# Mutating a nanobody against a UTRA domain-containing protein

The target, from *Streptomyces olivaceoviridis*: MRTPLAPPPPPGGPPPPPPGGGAGGGGGRPPPPHDTVIRLERLRSDGDDPLVYSVASIVRDAIPGPVRHFDWSGSLSDMLAAHGHPPVSSAARLSAVELPEDVQRRYSLGGFGPWLLISETVITPAGRPVLYAEDYHRGDAFAFNVLRR

The starting nanobody, numbered sequentially: QVQLQESGGGLVQAGGSLRLSCAASGRTSSIKAMGWFRQAPGKEREFVAAVLWIRGSTYYADSVKGRFTISRDNAKNTVFLQMNSLKPEDTAVYYCAGNTNLINFGDAEFYDYWGKGTQVTVSS

This is the structural model for those sequences.
């Protein structure tokens, strides 16, 4: 029976930009109860050097048709907007975390130190969460600049 | 386009071994993961093993762990499945599958490319 799978990363391209700002973090609101979701995993790399590990849960009925018919190479929010699910708001949280141990083992991602986790829940005009994303950025490969005046 | 071609199937006695090969051709630079699935008569297709192309990470179904080994040769765009200690319940058509987008090893629905399959029959 269908289970959520990781979204494919773009072929050899740069990591996707972080989702928009907000609150919630890795503990952000999960998909609504009773909804079937697609759970997508992507790994963006530069050659053999991993950069971003992404997990996204998308409400199944927001994706009409077979999963392979959709372009998973770019922004999931833009793809959802193009298919009738424009985001009204999102809440994102930035955290310093360790990558989960099972993910480290499964994909040989140990030894890279802490990761910057960006967690985001995307909500449509109807007030329904349609996407929950966790994007783990290597802490030694990314920095976010904030200008304060 | 990616084309996948399996070879190495056949008839073997229980306790024996076989080595399956899957050669990829076409636009192989887009491959992120490759794996093996199998389907016995009257049963659903099930995951067997997979390897992540970029880092060489491997993952196995519990039913084959310790007996089967997946490996790859990037220079030849070929993935191998070494099957040891074969049992009659390993009898199935074995399919090679490739994924240009996913690194998740489990769900057949998200694999983009499939070979035609090779029959493995394990006799008692």
């Amino acid at each position: 029976m269908r289970t959520p799978l990781a979204p494919p990363p773009p072929p050899g391209g740069p990591p996707p930009p972080p989702p928009g700002g907000g609150a919630g973090g890795g503990g952000g609101r999960p998909p609504p109860p009773h909804d079937t979701v697609i759970r997508l995993e992507r790994l963006r790399s530069d050659g053999d050097d991993p950069l971003v590990y992404s997990v996204a849960s998308i409400v199944r009925d927001a994706i009409p048709g077979p999963v392979r018919h959709f372009d998973w190479s770019g922004s999931l929010s833009d793809m959802l907007a193009a298919h009738g699910h424009p985001p009204v708001s999102s809440a994102a949280r930035l955290s310093a975390v360790e990558l989960p141990e099972d993910v480290q083992r499964r994909y040989s991602l140990g030894g890279f130190g802490p990761w910057l986790l960006i967690s985001e829940t995307v909500i449509t005009p109807a007030g329904r969460p349609v996407l929950y994303a966790e994007d783990y950025h290597r802490g030694d490969a990314f920095a976010f600049n904030v200008l304060r005046r | 386009q990616v084309q996948l071609q399996e070879s190495g199937g056949g008839l073997v006695q229980a306790g024996g071994s076989l080595r399956l090969s899957c050669a990829a051709s076409g636009r192989t630079s887009s491959i992120k993961a490759m794996g093996w699935f199998r389907q016995a008569p009257g049963k659903e297709r099930e995951f067997v093993a997979a390897v992540l192309w970029i880092r060489g990470s491997t993952y196995y179904a519990d039913s084959v762990k310790g007996r089967f080994t997946i490996s790859r040769d990037n220079a030849k765009n070929t993935v191998f499945l070494q099957m040891n200690s074969l049992k009659p319940e390993d009898t199935a058509v074995y399919y090679c599958a490739g994924n240009t987008n996913l690194i998740n090893f489990g769900d057949a629905e998200f694999y983009d490319y499939w070979g035609k399959g090779t029959q493995v029959t394990v006799s008692s």

Every structure and binding outcome here is computed rather than measured.

## Ser57 to Ile, Asp112 to Asn

Nanobody Ser57, in CDR2, rests against target Tyr107, while CDR3's Asp112 grazes target Arg68. What affinity change is expected from these mutations?

Prediction: An increase, making this mutant the current lead.

Ile57 reaches target Tyr107 and Ser108, and Asn112 settles against target Arg68. Extra nonpolar surface may suit the tyrosine ring, though either mutation could be responsible.

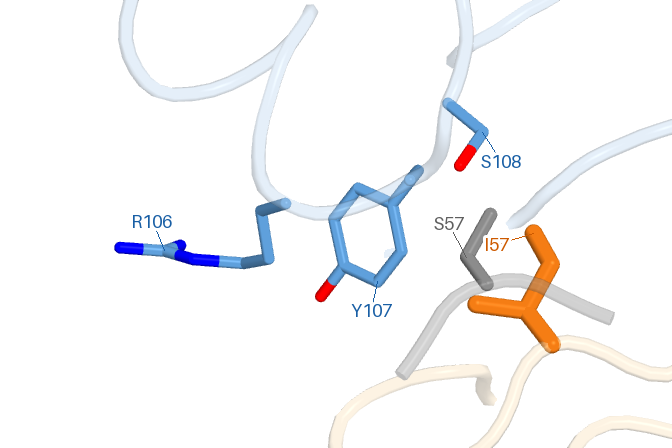
Ser57 to Ile beside target Arg106, Tyr107 and Ser108, with the old side chain gray, the new orange and the target blue. Dashes in these pictures mark polar contacts in a single prediction; the text goes by what most predictions agree on, which may be fewer bonds.

## Asn101 to His, Gly106 to Asp

In CDR3, Asn101 touches target Trp72 and Ser73, while Gly106 has no lasting partner. How does the favorability of binding respond?

Prediction: It goes down.

His101 keeps only target Ser73, and Asp106 finds no partner. Losing the tryptophan contact is one plausible cause.

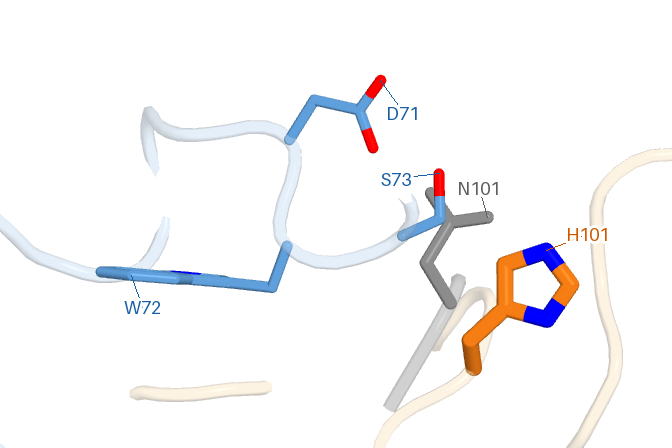
Asn101 to His near target Asp71, Trp72 and Ser73.

## Asn101 to Leu, Asp107 to Leu

Asn101 meets target Trp72 and Ser73, while CDR3's Asp107 makes no consistent contact. Would we anticipate weaker binding than the current lead's?

Prediction: Yes, far weaker.

The mutant cannot be placed reliably on the target, so contacts cannot explain the drop.

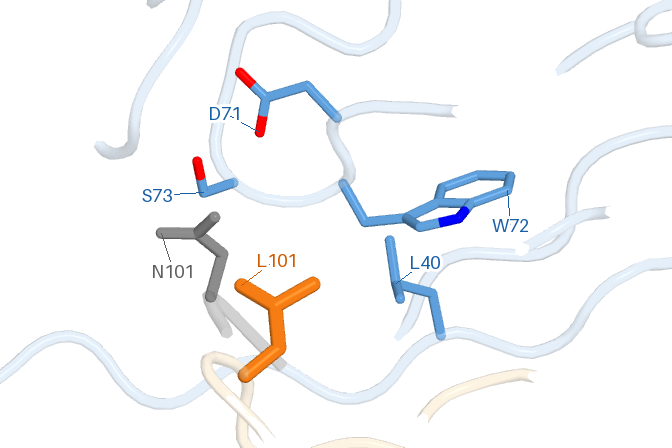
Asn101 to Leu with target Leu40, Asp71, Trp72 and Ser73.

## Trp53 to Phe, Leu102 to Gly, Ile103 to Leu

CDR2's Trp53 brushes target Asp48. In CDR3, Leu102 touches target Leu40, Arg42 and Trp72, and Ile103 nestles among target Glu41, Arg42, Leu43, Tyr53 and Tyr107. What should happen to affinity?

Prediction: It rises, and this mutant becomes the current lead.

Leu103 keeps those neighbors, while Phe53 and Gly102 make no steady contact. The nanobody shifts, and its Thr100 hydrogen-bonds to target Trp72's backbone. Glycine's flexibility may let the loop resettle, but no mutation is tested alone.

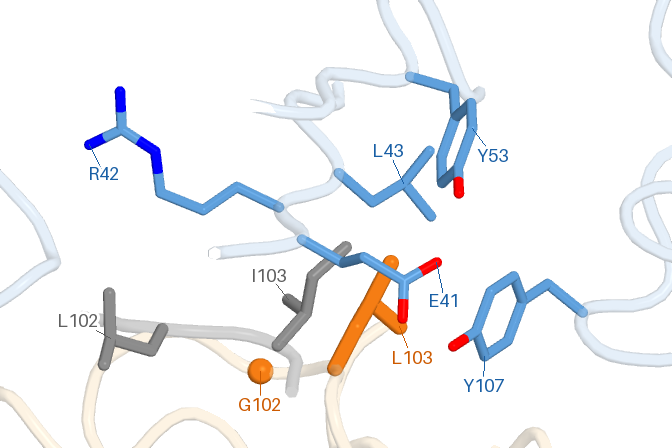
Ile103 to Leu and Leu102 to Gly near target Glu41, Leu43 and Tyr107, with the old binder overlaid on the new pose.

## Ile54 to Leu, Ile57 to Leu, Thr100 to Ser

CDR2's Ile54 touches target Ser45 and Gly47, Ile57 meets target Tyr107 and Ser108, and Thr100 bonds to target Trp72. How is the favorability of binding affected?

Prediction: It falls.

Leu57 keeps its partners, but Leu54 loses target Gly47 and Ser100 loses the hydrogen bond. All three mutations remove branching near the backbone, which may loosen the loops.

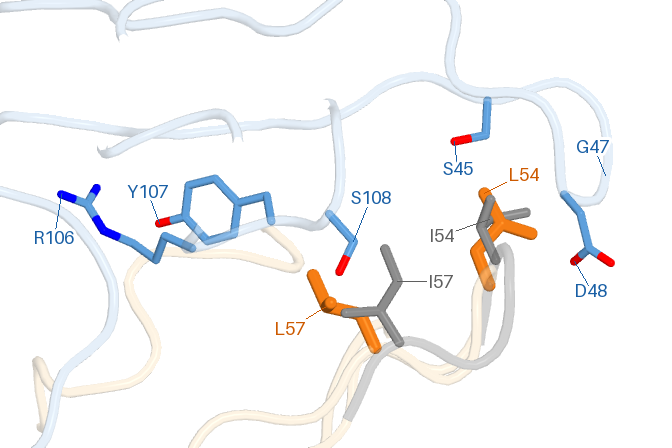
Ile54 to Leu and Ile57 to Leu near target Ser45, Gly47, Tyr107 and Ser108.

## Ile57 to Pro, Thr100 to Ser, Asn101 to Asp

Ile57 lies against target Tyr107 and Ser108, and Thr100 bonds to target Trp72. Asn101 now touches target Leu40, Arg42 and Trp72 and hydrogen-bonds to Glu41's backbone. Should this mutant bind less well?

Prediction: Yes, much less well.

The pose moves and all three positions disengage. Proline may distort CDR2, and aspartate lacks asparagine's side-chain hydrogen-bond donor.

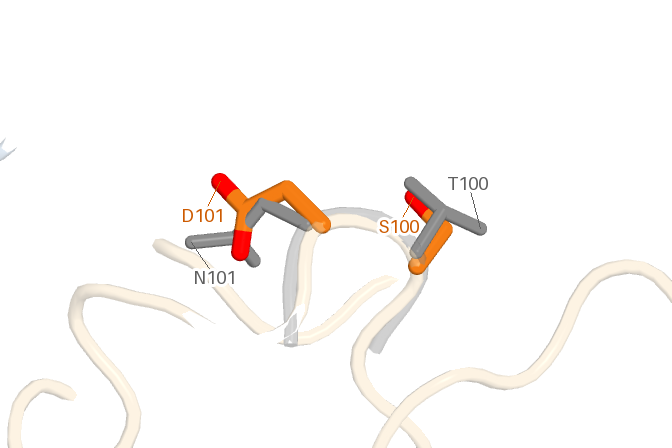
Asn101 to Asp and Thr100 to Ser, with the old binder overlaid on the new pose.

## Leu52 to Tyr, Glu109 to Tyr

CDR2's Leu52 skims target Leu43, and CDR3's Glu109 pairs backbone to backbone with target Arg68. What is the expected affinity change?

Prediction: A large decrease.

Tyr52 presses on target Leu43, and Tyr109 keeps the backbone bond while adding target Val67. Yet nanobody Thr100 and Asn101 lose their bonds to the target backbone, perhaps because the bulky rings displace the binder.

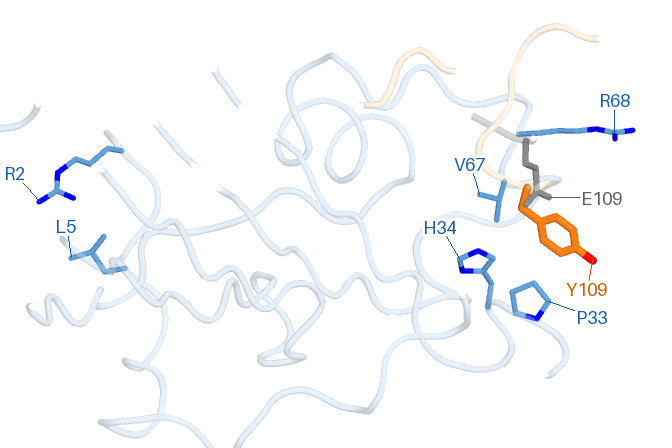
Glu109 to Tyr near target Leu5, Val67 and Arg68.

## Ser30 to Arg, Arg55 to Tyr

CDR1's Ser30 just reaches target Asp71. CDR2's Arg55 lies against target Asp48 and Pro50 and hydrogen-bonds to Asp48 and the backbone of Ser108. What happens to the favorability of binding?

Prediction: It drops sharply.

No dependable pose emerges. Losing a positive charge beside target Asp48 could matter, but that is conjecture.

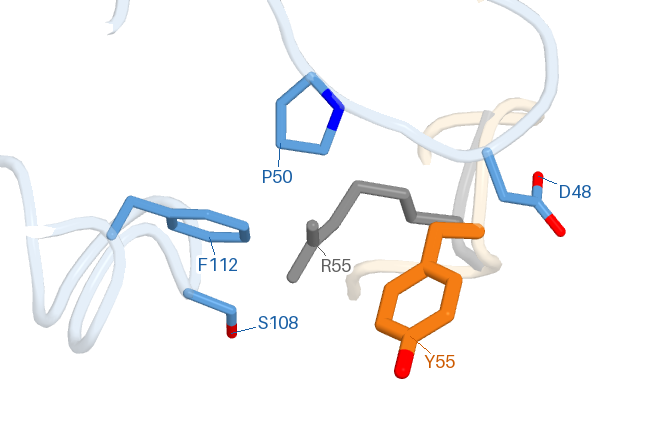
Arg55 to Tyr overlaid on the earlier pose, with target Asp48, Pro50, Ser108 and Phe112.

## Leu103 to Phe, Phe105 to Trp, Tyr111 to Leu

In CDR3, Leu103 occupies the patch around target Tyr53, Phe105 touches target Tyr107, and Tyr111 grazes target Arg68. Would we expect weaker binding?

Prediction: Yes, weaker than the current lead.

The pose shifts, Phe103 loses target Tyr53, Trp105 disengages and Leu111 stays peripheral. The larger rings may fit this surface poorly.

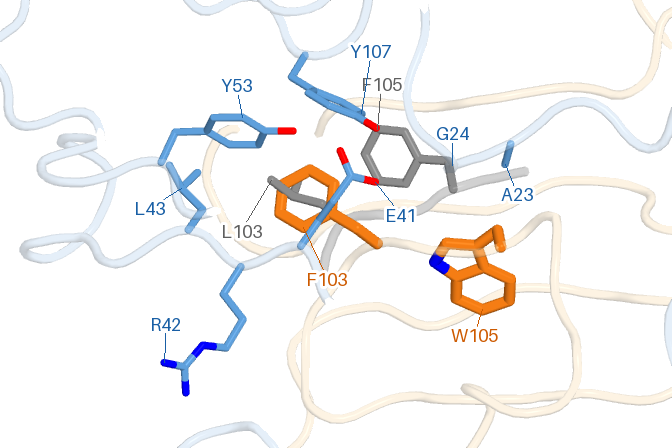
Leu103 to Phe and Phe105 to Trp near target Leu43, Tyr53 and Tyr107.

## Ile54 to Leu, Leu103 to Met, Glu109 to Asp

Ile54 meets target Ser45 and Gly47, Leu103 sits in the target's Tyr53 patch, and Glu109 bonds to target Arg68. How should affinity change?

Prediction: It decreases greatly.

Leu54 trades target Gly47 for Leu43 and Asp48, and Asp109 retains the backbone bond. Met103 misses target Tyr53, and nanobody Thr100 loses its bond to target Trp72. Even conservative changes in shape seem able to unseat CDR3.

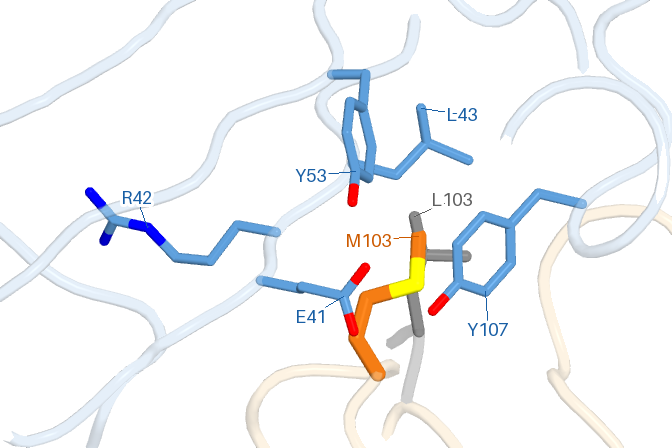
Leu103 to Met among target Glu41, Arg42, Leu43, Tyr53 and Tyr107.

## Asn101 to Gln, Asn112 to Leu

Both asparagines hydrogen-bond to the target backbone, Asn101 at Glu41 and Asn112 at Arg68 and Phe70. How does the favorability of binding change?

Prediction: It declines.

Gln101 keeps its packing partners and Leu112 touches target Asp71, but those hydrogen bonds vanish. Glutamine may be too long, and leucine's side chain cannot form them.

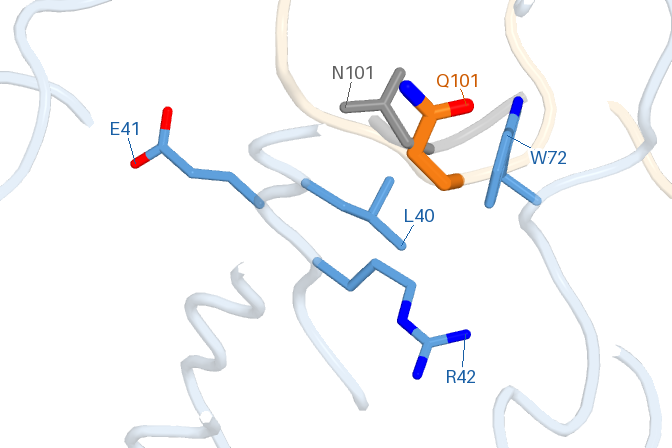
Asn101 to Gln beside target Leu40, Glu41, Arg42 and Trp72.

## Asn104 to Leu, Tyr111 to Gly

CDR3's Asn104 hydrogen-bonds to the backbone of target Arg39 and Glu41, while Tyr111 brushes target Arg68. Is weaker binding anticipated?

Prediction: Yes, by a wide margin.

The mutant has no trustworthy pose. Removing an amide that grips the target strand is a possible cause, as is added flexibility from glycine.

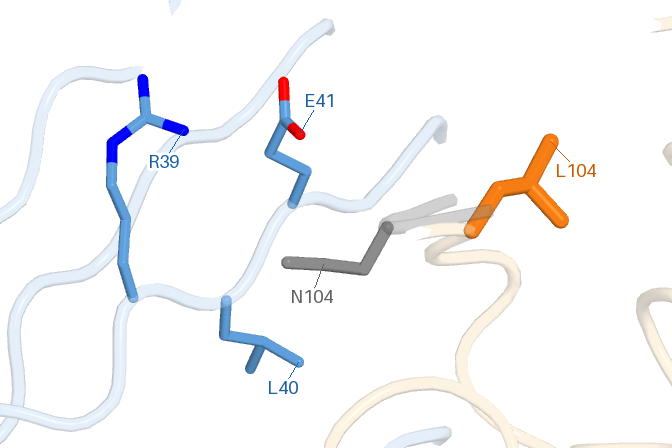
Asn104 to Leu overlaid on the earlier pose, with target Arg39, Leu40 and Glu41.

## Ile57 to Phe, Asn101 to Trp

Ile57 contacts target Tyr107 and Ser108, while Asn101 tucks among target Leu40, Glu41, Arg42 and Trp72. What affinity change should we expect?

Prediction: A steep decrease.

The nanobody shifts, leaving Phe57 with only target Tyr107 and Trp101 with only target Trp72. Tryptophan is probably too large for asparagine's niche.

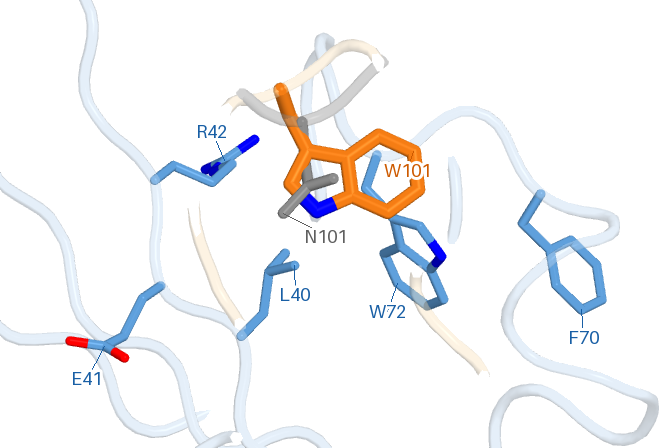
Asn101 to Trp near target Leu40, Glu41, Arg42 and Trp72.

## Ser30 to Asn, Phe105 to Ile

Ser30 scarcely reaches target Asp71, and Phe105 leans on target Tyr107. How is the favorability of binding affected?

Prediction: It goes up, and this mutant becomes the current lead.

Asn30 hydrogen-bonds to target Asp71. Ile105 only grazes target Tyr107, but in the shifted pose nanobody Tyr59 meets that ring and bonds to target Arg106's backbone. Asparagine's longer reach, the rearrangement or both may help.

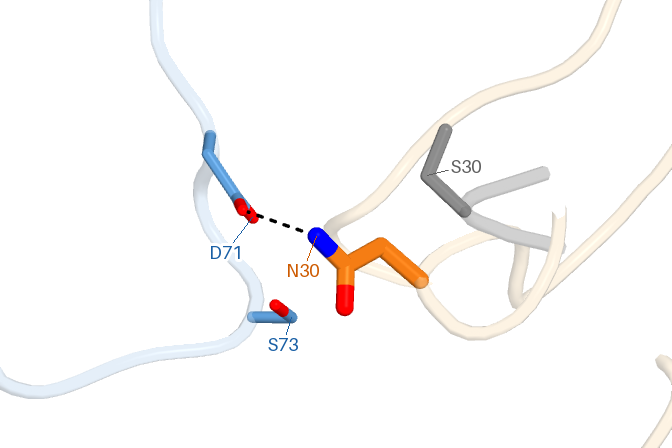
Ser30 to Asn beside target Asp71 and Ser73.

## Asn30 to Ser, Arg55 to Phe, Glu109 to Thr

Asn30 hydrogen-bonds to target Asp71, Arg55 to target Asp48 and Ser108, and Glu109 to target Arg68. Should this mutant bind less well?

Prediction: Yes, far less well.

Its placement is too uncertain to read contacts. An aromatic again replaces Arg55, suggesting that arginine matters, though other mutations accompany it each time.

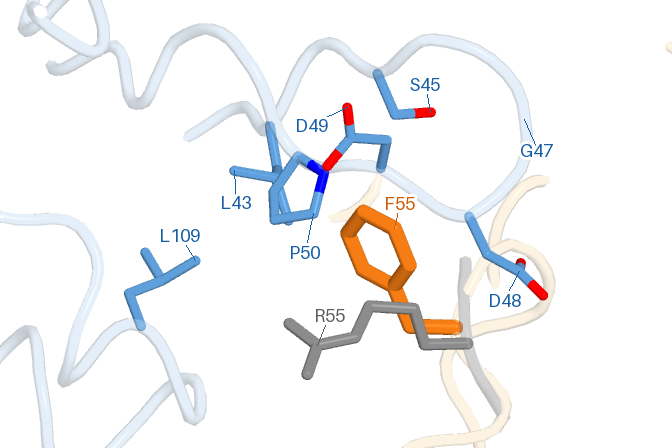
Arg55 to Phe overlaid on the earlier pose, with target Ser45, Asp48 and Pro50.

## What this target wants

The best design carries Ser30 to Asn, Trp53 to Phe, Ser57 to Ile, Leu102 to Gly, Ile103 to Leu, Phe105 to Ile and Asp112 to Asn. It is predicted to bind far better than the start, with a confidently modelled interface.

Its sequence: QVQLQESGGGLVQAGGSLRLSCAASGRTSNIKAMGWFRQAPGKEREFVAAVLFIRGITYYADSVKGRFTISRDNAKNTVFLQMNSLKPEDTAVYYCAGNTNGLNIGDAEFYNYWGKGTQVTVSS

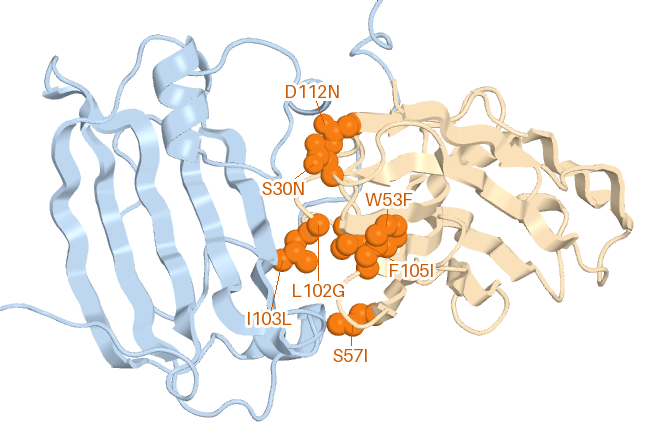
The final complex, with the target pale blue, the nanobody pale orange and mutated side chains as orange spheres.

The predictions favor compact polar residues in CDR3 that hydrogen-bond to the target backbone: Thr100 to Trp72, Asn101 to Glu41, Asn104 to Arg39 and Glu41, and Asn112 to Arg68 and Phe70. Hydrophobic packing comes from Leu103, against target Leu43, Tyr53 and Tyr107, and from Phe110, against target Ile38, Leu40 and Val67.

Outside CDR3, they favor an amide at position 30 facing target Asp71, isoleucine at 54 and arginine at 55 near target Asp48, and tyrosine at 59 beside target Arg106 and Tyr107.

They argue against replacing nanobody Asn101 or Asn104, shortening Thr100, or putting aromatics at positions 52, 55, 103 or 109. Because every mutant combines mutations, each of these preferences remains an inference.